Target, a STAS/SEC14 domain-containing protein from Pseudomonadaceae: MFHVTRIGDKRIDVDFSGKLDSNEMRFALDELMRKSEGITHGQMLFRVGDFDMPTLGAVGVELSRIPQMFRFMRRFDRCAVVCAKEWVRKASEIEGALIPGLTVRAFDQHQSTEAHDWLEGAL

Starting binder, a nanobody (VHH): QVQLVESGGGLVQPGGSLRLSCAASGFPFRYYFMYWVRQAPGKGPEWLSHMSPDGSQKKYTDSVKGRFTISRDNAKNTLYLQMNSLKPDDTAVYYCVALGFLGFTLPYWGQGTQVTVSS

Computed backbone of the complex, before any changes:
Amino acid sequence: MFHVTRIGDKRIDVDFSGKLDSNEMRFALDELMRKSEGITHGQMLFRVGDFDMPTLGAVGVELSRIPQMFRFMRRFDRCAVVCAKEWVRKASEIEGALIPGLTVRAFDQHQSTEAHDWLEGAL
Amino acid sequence: QVQLVESGGGLVQPGGSLRLSCAASGFPFRYYFMYWVRQAPGKGPEWLSHMSPDGSQKKYTDSVKGRFTISRDNAKNTLYLQMNSLKPDDTAVYYCVALGFLGFTLPYWGQGTQVTVSS
Repeated sequence: MFHVTRIGDKRIDVDFSGKLDSNEMRFALDELMRKSEGITHGQMLFRVGDFDMPTLGAVGVELSRIPQMFRFMRRFDRCAVVCAKEWVRKASEIEGALIPGLTVRAFDQHQSTEAHDWLEGAL
Repeated sequence: QVQLVESGGGLVQPGGSLRLSCAASGFPFRYYFMYWVRQAPGKGPEWLSHMSPDGSQKKYTDSVKGRFTISRDNAKNTLYLQMNSLKPDDTAVYYCVALGFLGFTLPYWGQGTQVTVSS
């Protein structure tokens, strides 16, 4: 399941769990782009549940969208990642550090309020 | 610089075994999804197996289930493929592939190692 919710002018929330095949990955990336139209200096909340590793077909879809993904990520200043798994949290912060202009910070599932506050600049 | 270097290929008789290694450097290997892919002459790439960073997820294509075992040693930055009961149809170049969790970078590919199964 990959669900994107637009929260006002500057925020999207993404819920991810389960498996994404090529068709689901295509739909997910299209939804991300569509729901982020007009956002600048935006905030993203990315909630990660239990998931399966992507298929190589889904990876192929992701690779074909790399130019759009770079443009997409430039819309956001902050991304909060909420996940129970420590390796997901560490991987997200390490990979996020490679992206200029974006700050990625990870939180465990008991820190959802802290993640929300950090996105709004309260922390 | 990122490197993935496969080794352990060679010529083996049907029914034999080989252990492939993929030595990684230049990126935080312990946080990357790892895949084994092979390409036989005249065919497209075939996914064989993959393994999550913490080892909690392992999957295999049907043609290698029960014969091949994927494993990783995060302390040594090395991925392995134990291949048993090899068949002529397993003849191919074998690649390891690394993918980050967020996927903002291209997957890293090794140069490949040749496996030939022949009498």

Numbering runs sequentially along each chain, not by an antibody scheme. The site is largely hydrophobic. The target's helices contribute Leu56, Val59 and Ile66, along with Trp87, Ile94 and the acidic Glu95, while strands supply Phe46 and Val48 and a loop supplies Phe51 through Pro54. All structures and outcomes here are computer predictions, not measurements.

The first variant, L99G in CDR3, ranks better than the starting design. Leu99 rests against the target's Val59, whereas glycine makes no lasting contact. The binder's Tyr35 now reaches Val59 and its His50 hydrogen-bonds to the target's Pro54 backbone, though its Phe33 loses some contacts. Removing bulk may let the surfaces settle differently. This variant becomes the incumbent.

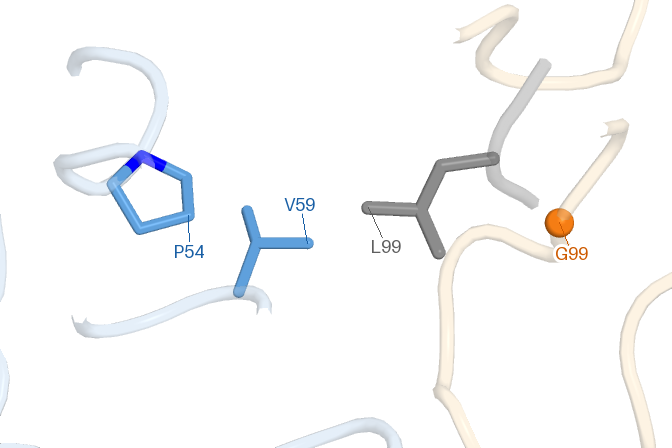
L99G near the target's Pro54 and Val59, with the old side chain gray, the new one orange and target residues blue. Dashes in these pictures mark polar contacts in a single prediction; a bond that most other predictions lack is treated as absent in the text.

G100L, next along CDR3, leaves the prediction about level. Glycine only grazes the target's Glu95, while leucine lies across Ala91, Ile94 and Glu95. However, the binder's Phe101 and Gln57 each give up a hydrogen bond, perhaps offsetting the added packing. The incumbent stays.

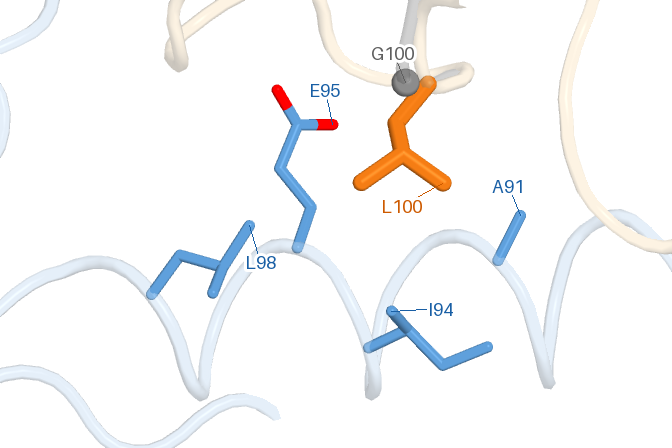
G100L beside the target's Ala91, Ile94, Glu95 and Leu98.

Pairing Y31F in CDR1 with L102F in CDR3 comes out far behind in the prediction. In the incumbent, Tyr31 covers the target's Trp87, Lys90, Ala91 and Ile94, and Leu102 meets Phe46, Ser92 and Glu95. The variant cannot be placed reliably, so the lost hydroxyl and the bulkier ring cannot be judged separately.

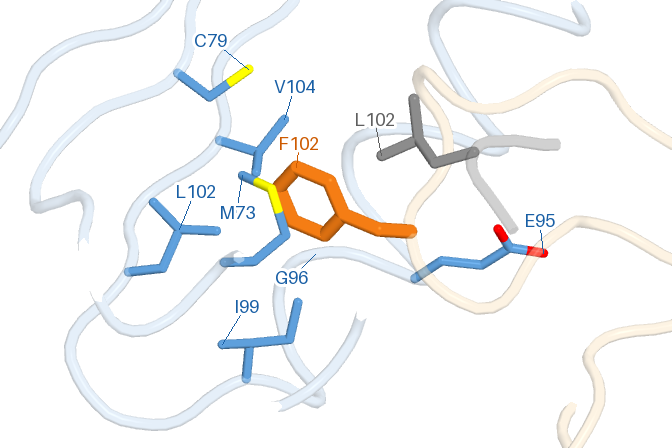
L102F among target residues including Met73, Glu95 and Ile99.

T105V with L106A, both in CDR3, ranks about the same as the incumbent and is not kept. Valine loses threonine's side-chain hydrogen bond to the target's Glu95, but retains the backbone bond and adds Phe70. Alanine scarcely reaches the target's Ile66, which leucine contacts. Either these changes matter little or they cancel.

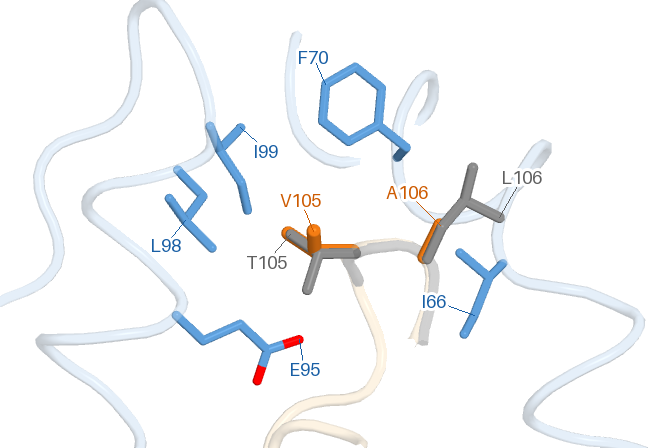
T105V and L106A with the target's Ile66, Phe70, Glu95, Leu98 and Ile99.

Y31D in CDR1 together with H50N in CDR2 is expected to give a much weaker binder. Aspartate replaces Tyr31's broad ring with a small charged group, and asparagine replaces a histidine that lies against the target's Met53, Pro54 and Leu56. No trustworthy arrangement emerges, and either mutation could be responsible.

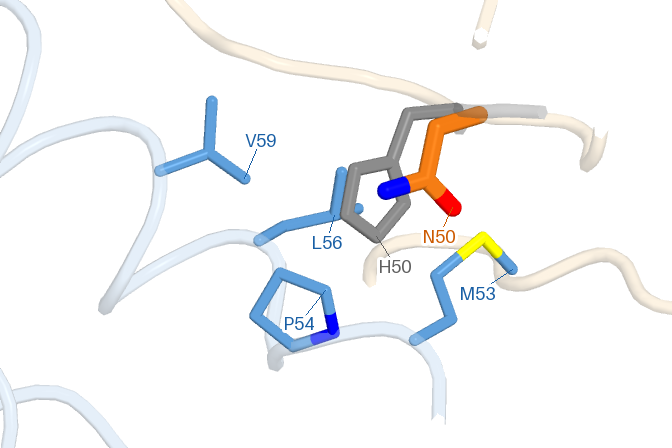
H50N near the target's Met53, Pro54, Leu56 and Val59.

The CDR1 pair Y32F and F33L ranks worse. Phe32 engages the target's Ile94, which tyrosine only brushes, and Leu33 keeps phenylalanine's contacts with Met53 and Trp87. Nearby, the binder's Tyr31 loses Ala91 and Ile94, and its Asp54 loses a hydrogen bond to Trp87. The cost may lie in these indirect shifts, but neither mutation is isolated.

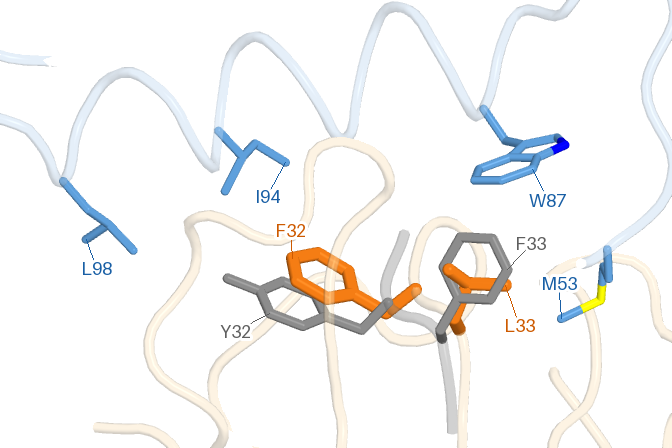
Y32F and F33L with the target's Met53, Trp87, Ile94 and Leu98.

Combining F33N in CDR1 with G100L in CDR3 comes out ahead in the prediction. Asn33 keeps the target's Met53 but lets go of Trp87, and Leu100 again spans Ala91, Ile94 and Glu95. Since G100L alone is neutral, F33N appears to make the difference, at least alongside Leu100. The contacts do not show why, and Asp54's hydrogen bond disappears here too. Both mutations join L99G in the new incumbent.

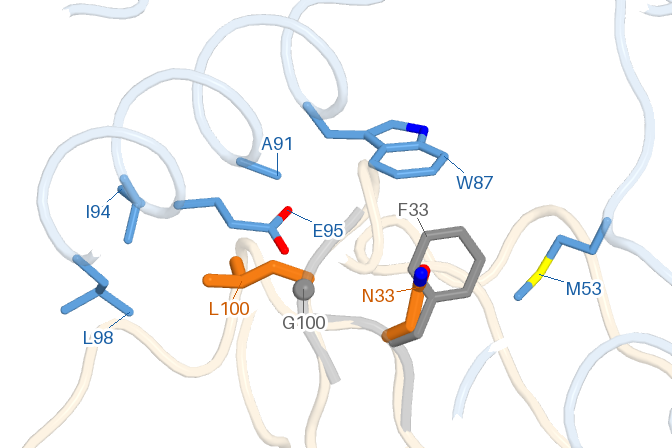
F33N and G100L with the target's Met53, Trp87, Ala91, Ile94 and Glu95.

T105S in CDR3 is expected neither to help nor to hurt. Serine preserves threonine's hydrogen bonding to the target's Glu95 but, lacking the methyl group, loses Phe70 and Ile99. Together with the valine variant, this suggests a position tolerant of small side chains. Threonine remains.

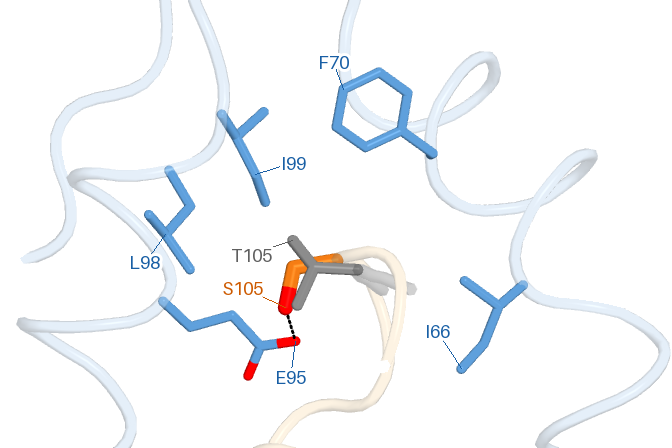
T105S beside the target's Ile66, Phe70, Glu95, Leu98 and Ile99.

With S52V in CDR2, the ranking again holds steady. Both residues touch the target's Met53 and Trp87, so the hydroxyl seems dispensable, while the binder's Asn33 slips off Met53. The incumbent is unchanged.

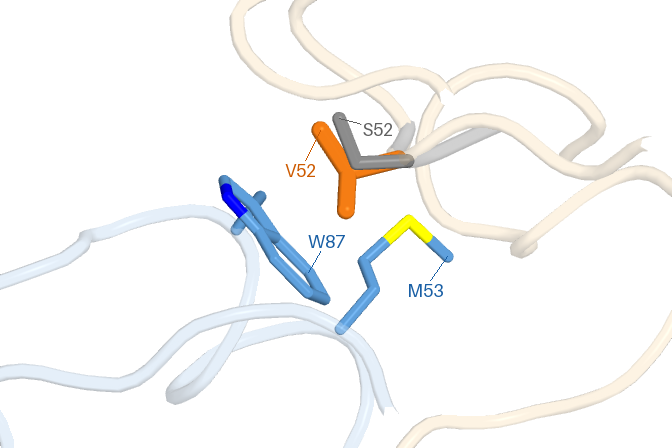
S52V next to the target's Met53 and Trp87.

Y31K in CDR1 is predicted to destabilize the complex severely. Tyrosine lies along the target's Trp87, Lys90 and Ile94, and with lysine no dependable pose is found. Here the mutation stands alone. Charge repulsion from Lys90 might contribute, but every variant replacing Tyr31 ranks far worse, so a need for tyrosine itself is the simpler inference.

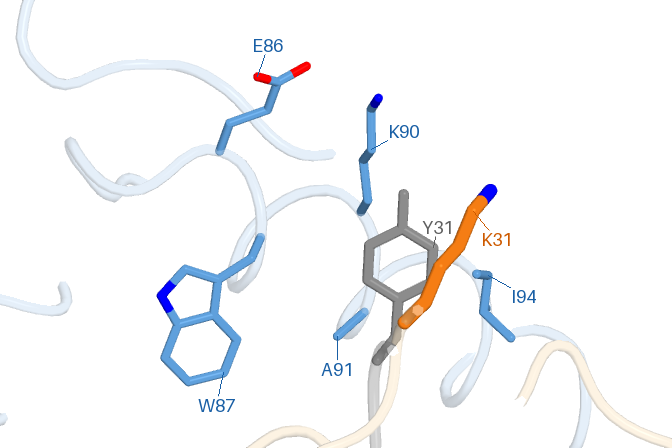
Y31K near the target's Glu86, Trp87, Lys90, Ala91 and Ile94.

L100N in CDR3 ranks far worse than the incumbent. Asparagine retains the target's Glu95 but loses Ala91 and Ile94, and the binder's Trp47 and His50 pull away from Val59. Because glycine is tolerated here, lost packing is probably not the whole story. A polar amide may be costly beside this nonpolar patch.

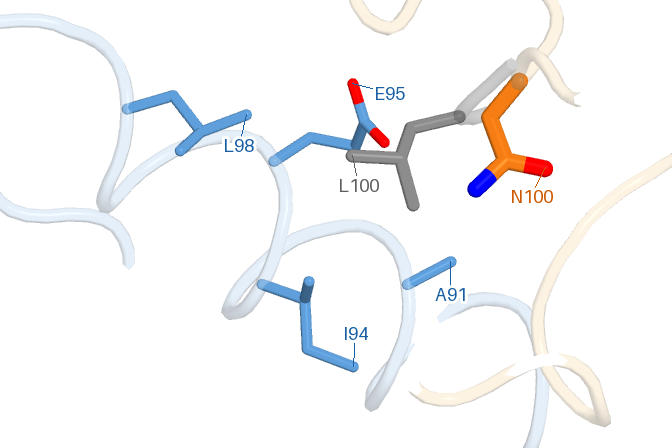
L100N with the target's Ala91, Ile94, Glu95 and Leu98.

Y32N in CDR1 is expected to hurt. Tyrosine only skims the target's Ile94 and asparagine has no persistent contact, too small a change to explain the result well. Tyr32 may help shape its loop, which would also fit the earlier variant containing Y32F.

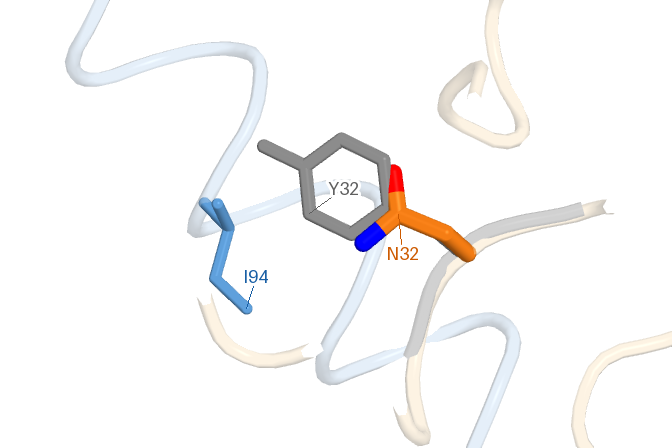
Y32N near the target's Ile94.

F104H in CDR3 falls far behind in the prediction. Phenylalanine nestles against the target's Leu32, Met69 and Met73. Histidine keeps the methionines and the backbone bond to Glu95 but loses Leu32, and the binder's Trp47 and His50 again leave Val59. A smaller, polar ring probably suits this oily pocket poorly.

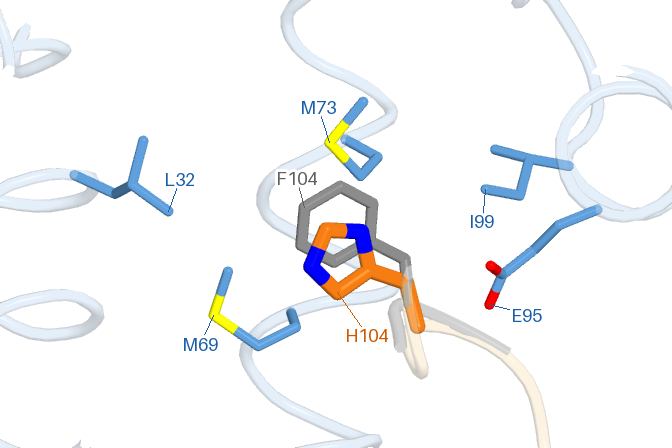
F104H among the target's Leu32, Met69, Met73, Glu95 and Ile99.

G103T in CDR3 is expected to make a weaker binder. Threonine keeps glycine's backbone bond to the target's Glu95, hydrogen-bonds to Glu62 and touches Leu63, while the binder's Pro28 loses Ile94. More contact need not mean a better fit, and a branched side chain may strain a loop shape that glycine adopts easily.

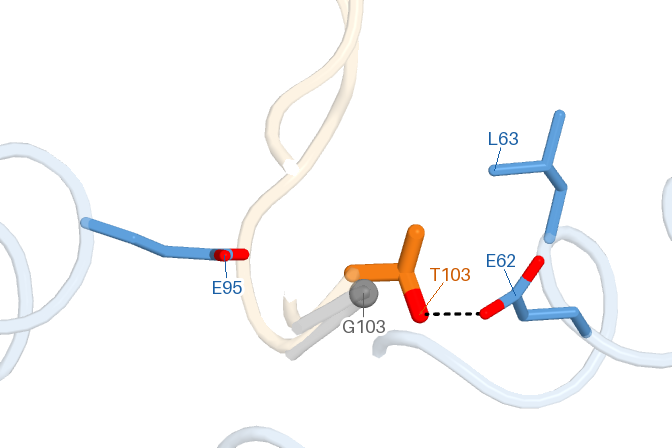
G103T with the target's Glu62, Leu63 and Glu95.

L106R in CDR3 makes no appreciable difference to the ranking and is not adopted. Leucine meets the target's Ile66 and Pro67, whereas arginine makes only glancing contact with Ile66. As with alanine earlier, this packing seems expendable.

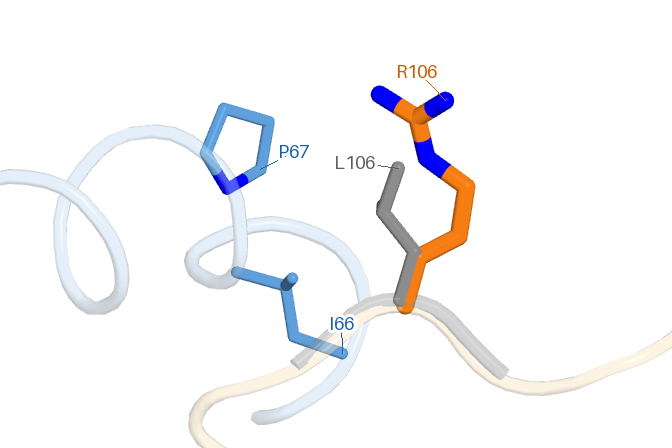
L106R beside the target's Ile66 and Pro67.

The best design overall carries F33N, L99G and G100L. It ranks far better than the start, and its interface is predicted with confidence.

Final sequence: QVQLVESGGGLVQPGGSLRLSCAASGFPFRYYNMYWVRQAPGKGPEWLSHMSPDGSQKKYTDSVKGRFTISRDNAKNTLYLQMNSLKPDDTAVYYCVAGLFLGFTLPYWGQGTQVTVSS

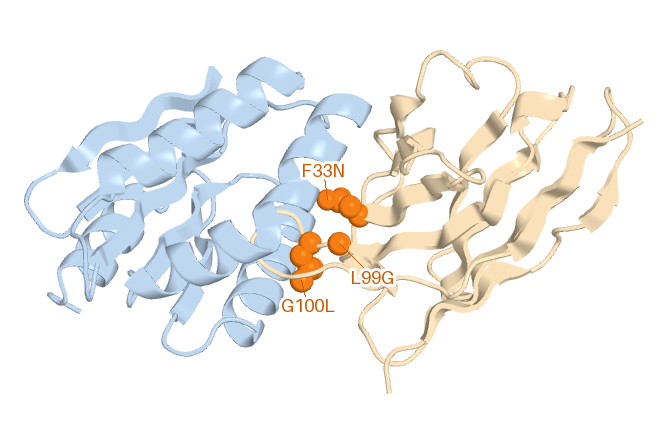
The final complex, with the target pale blue, the binder pale orange and side chains that differ from the start as orange spheres.

For this target, the predictions favor a hydrophobic CDR3, with Leu100 over the target's Ala91 and Ile94 and Phe104 against its Leu32, Met69 and Met73. Between them, the binder's Phe101 and Leu102 reach the target's strands, and the backbone from binder positions 102 to 105 hydrogen-bonds to Glu95, though these features are not tested in isolation. Elsewhere on the binder, the predictions favor Tyr31 against the target's Trp87, tyrosine at 32, glycine at 99 and 103, and asparagine at 33 alongside Leu100. Binder positions 52, 105 and 106 accept the substitutions tried. The changes to avoid are charge at 31, polar replacements at 100 or 104, and added bulk at 99 or 103.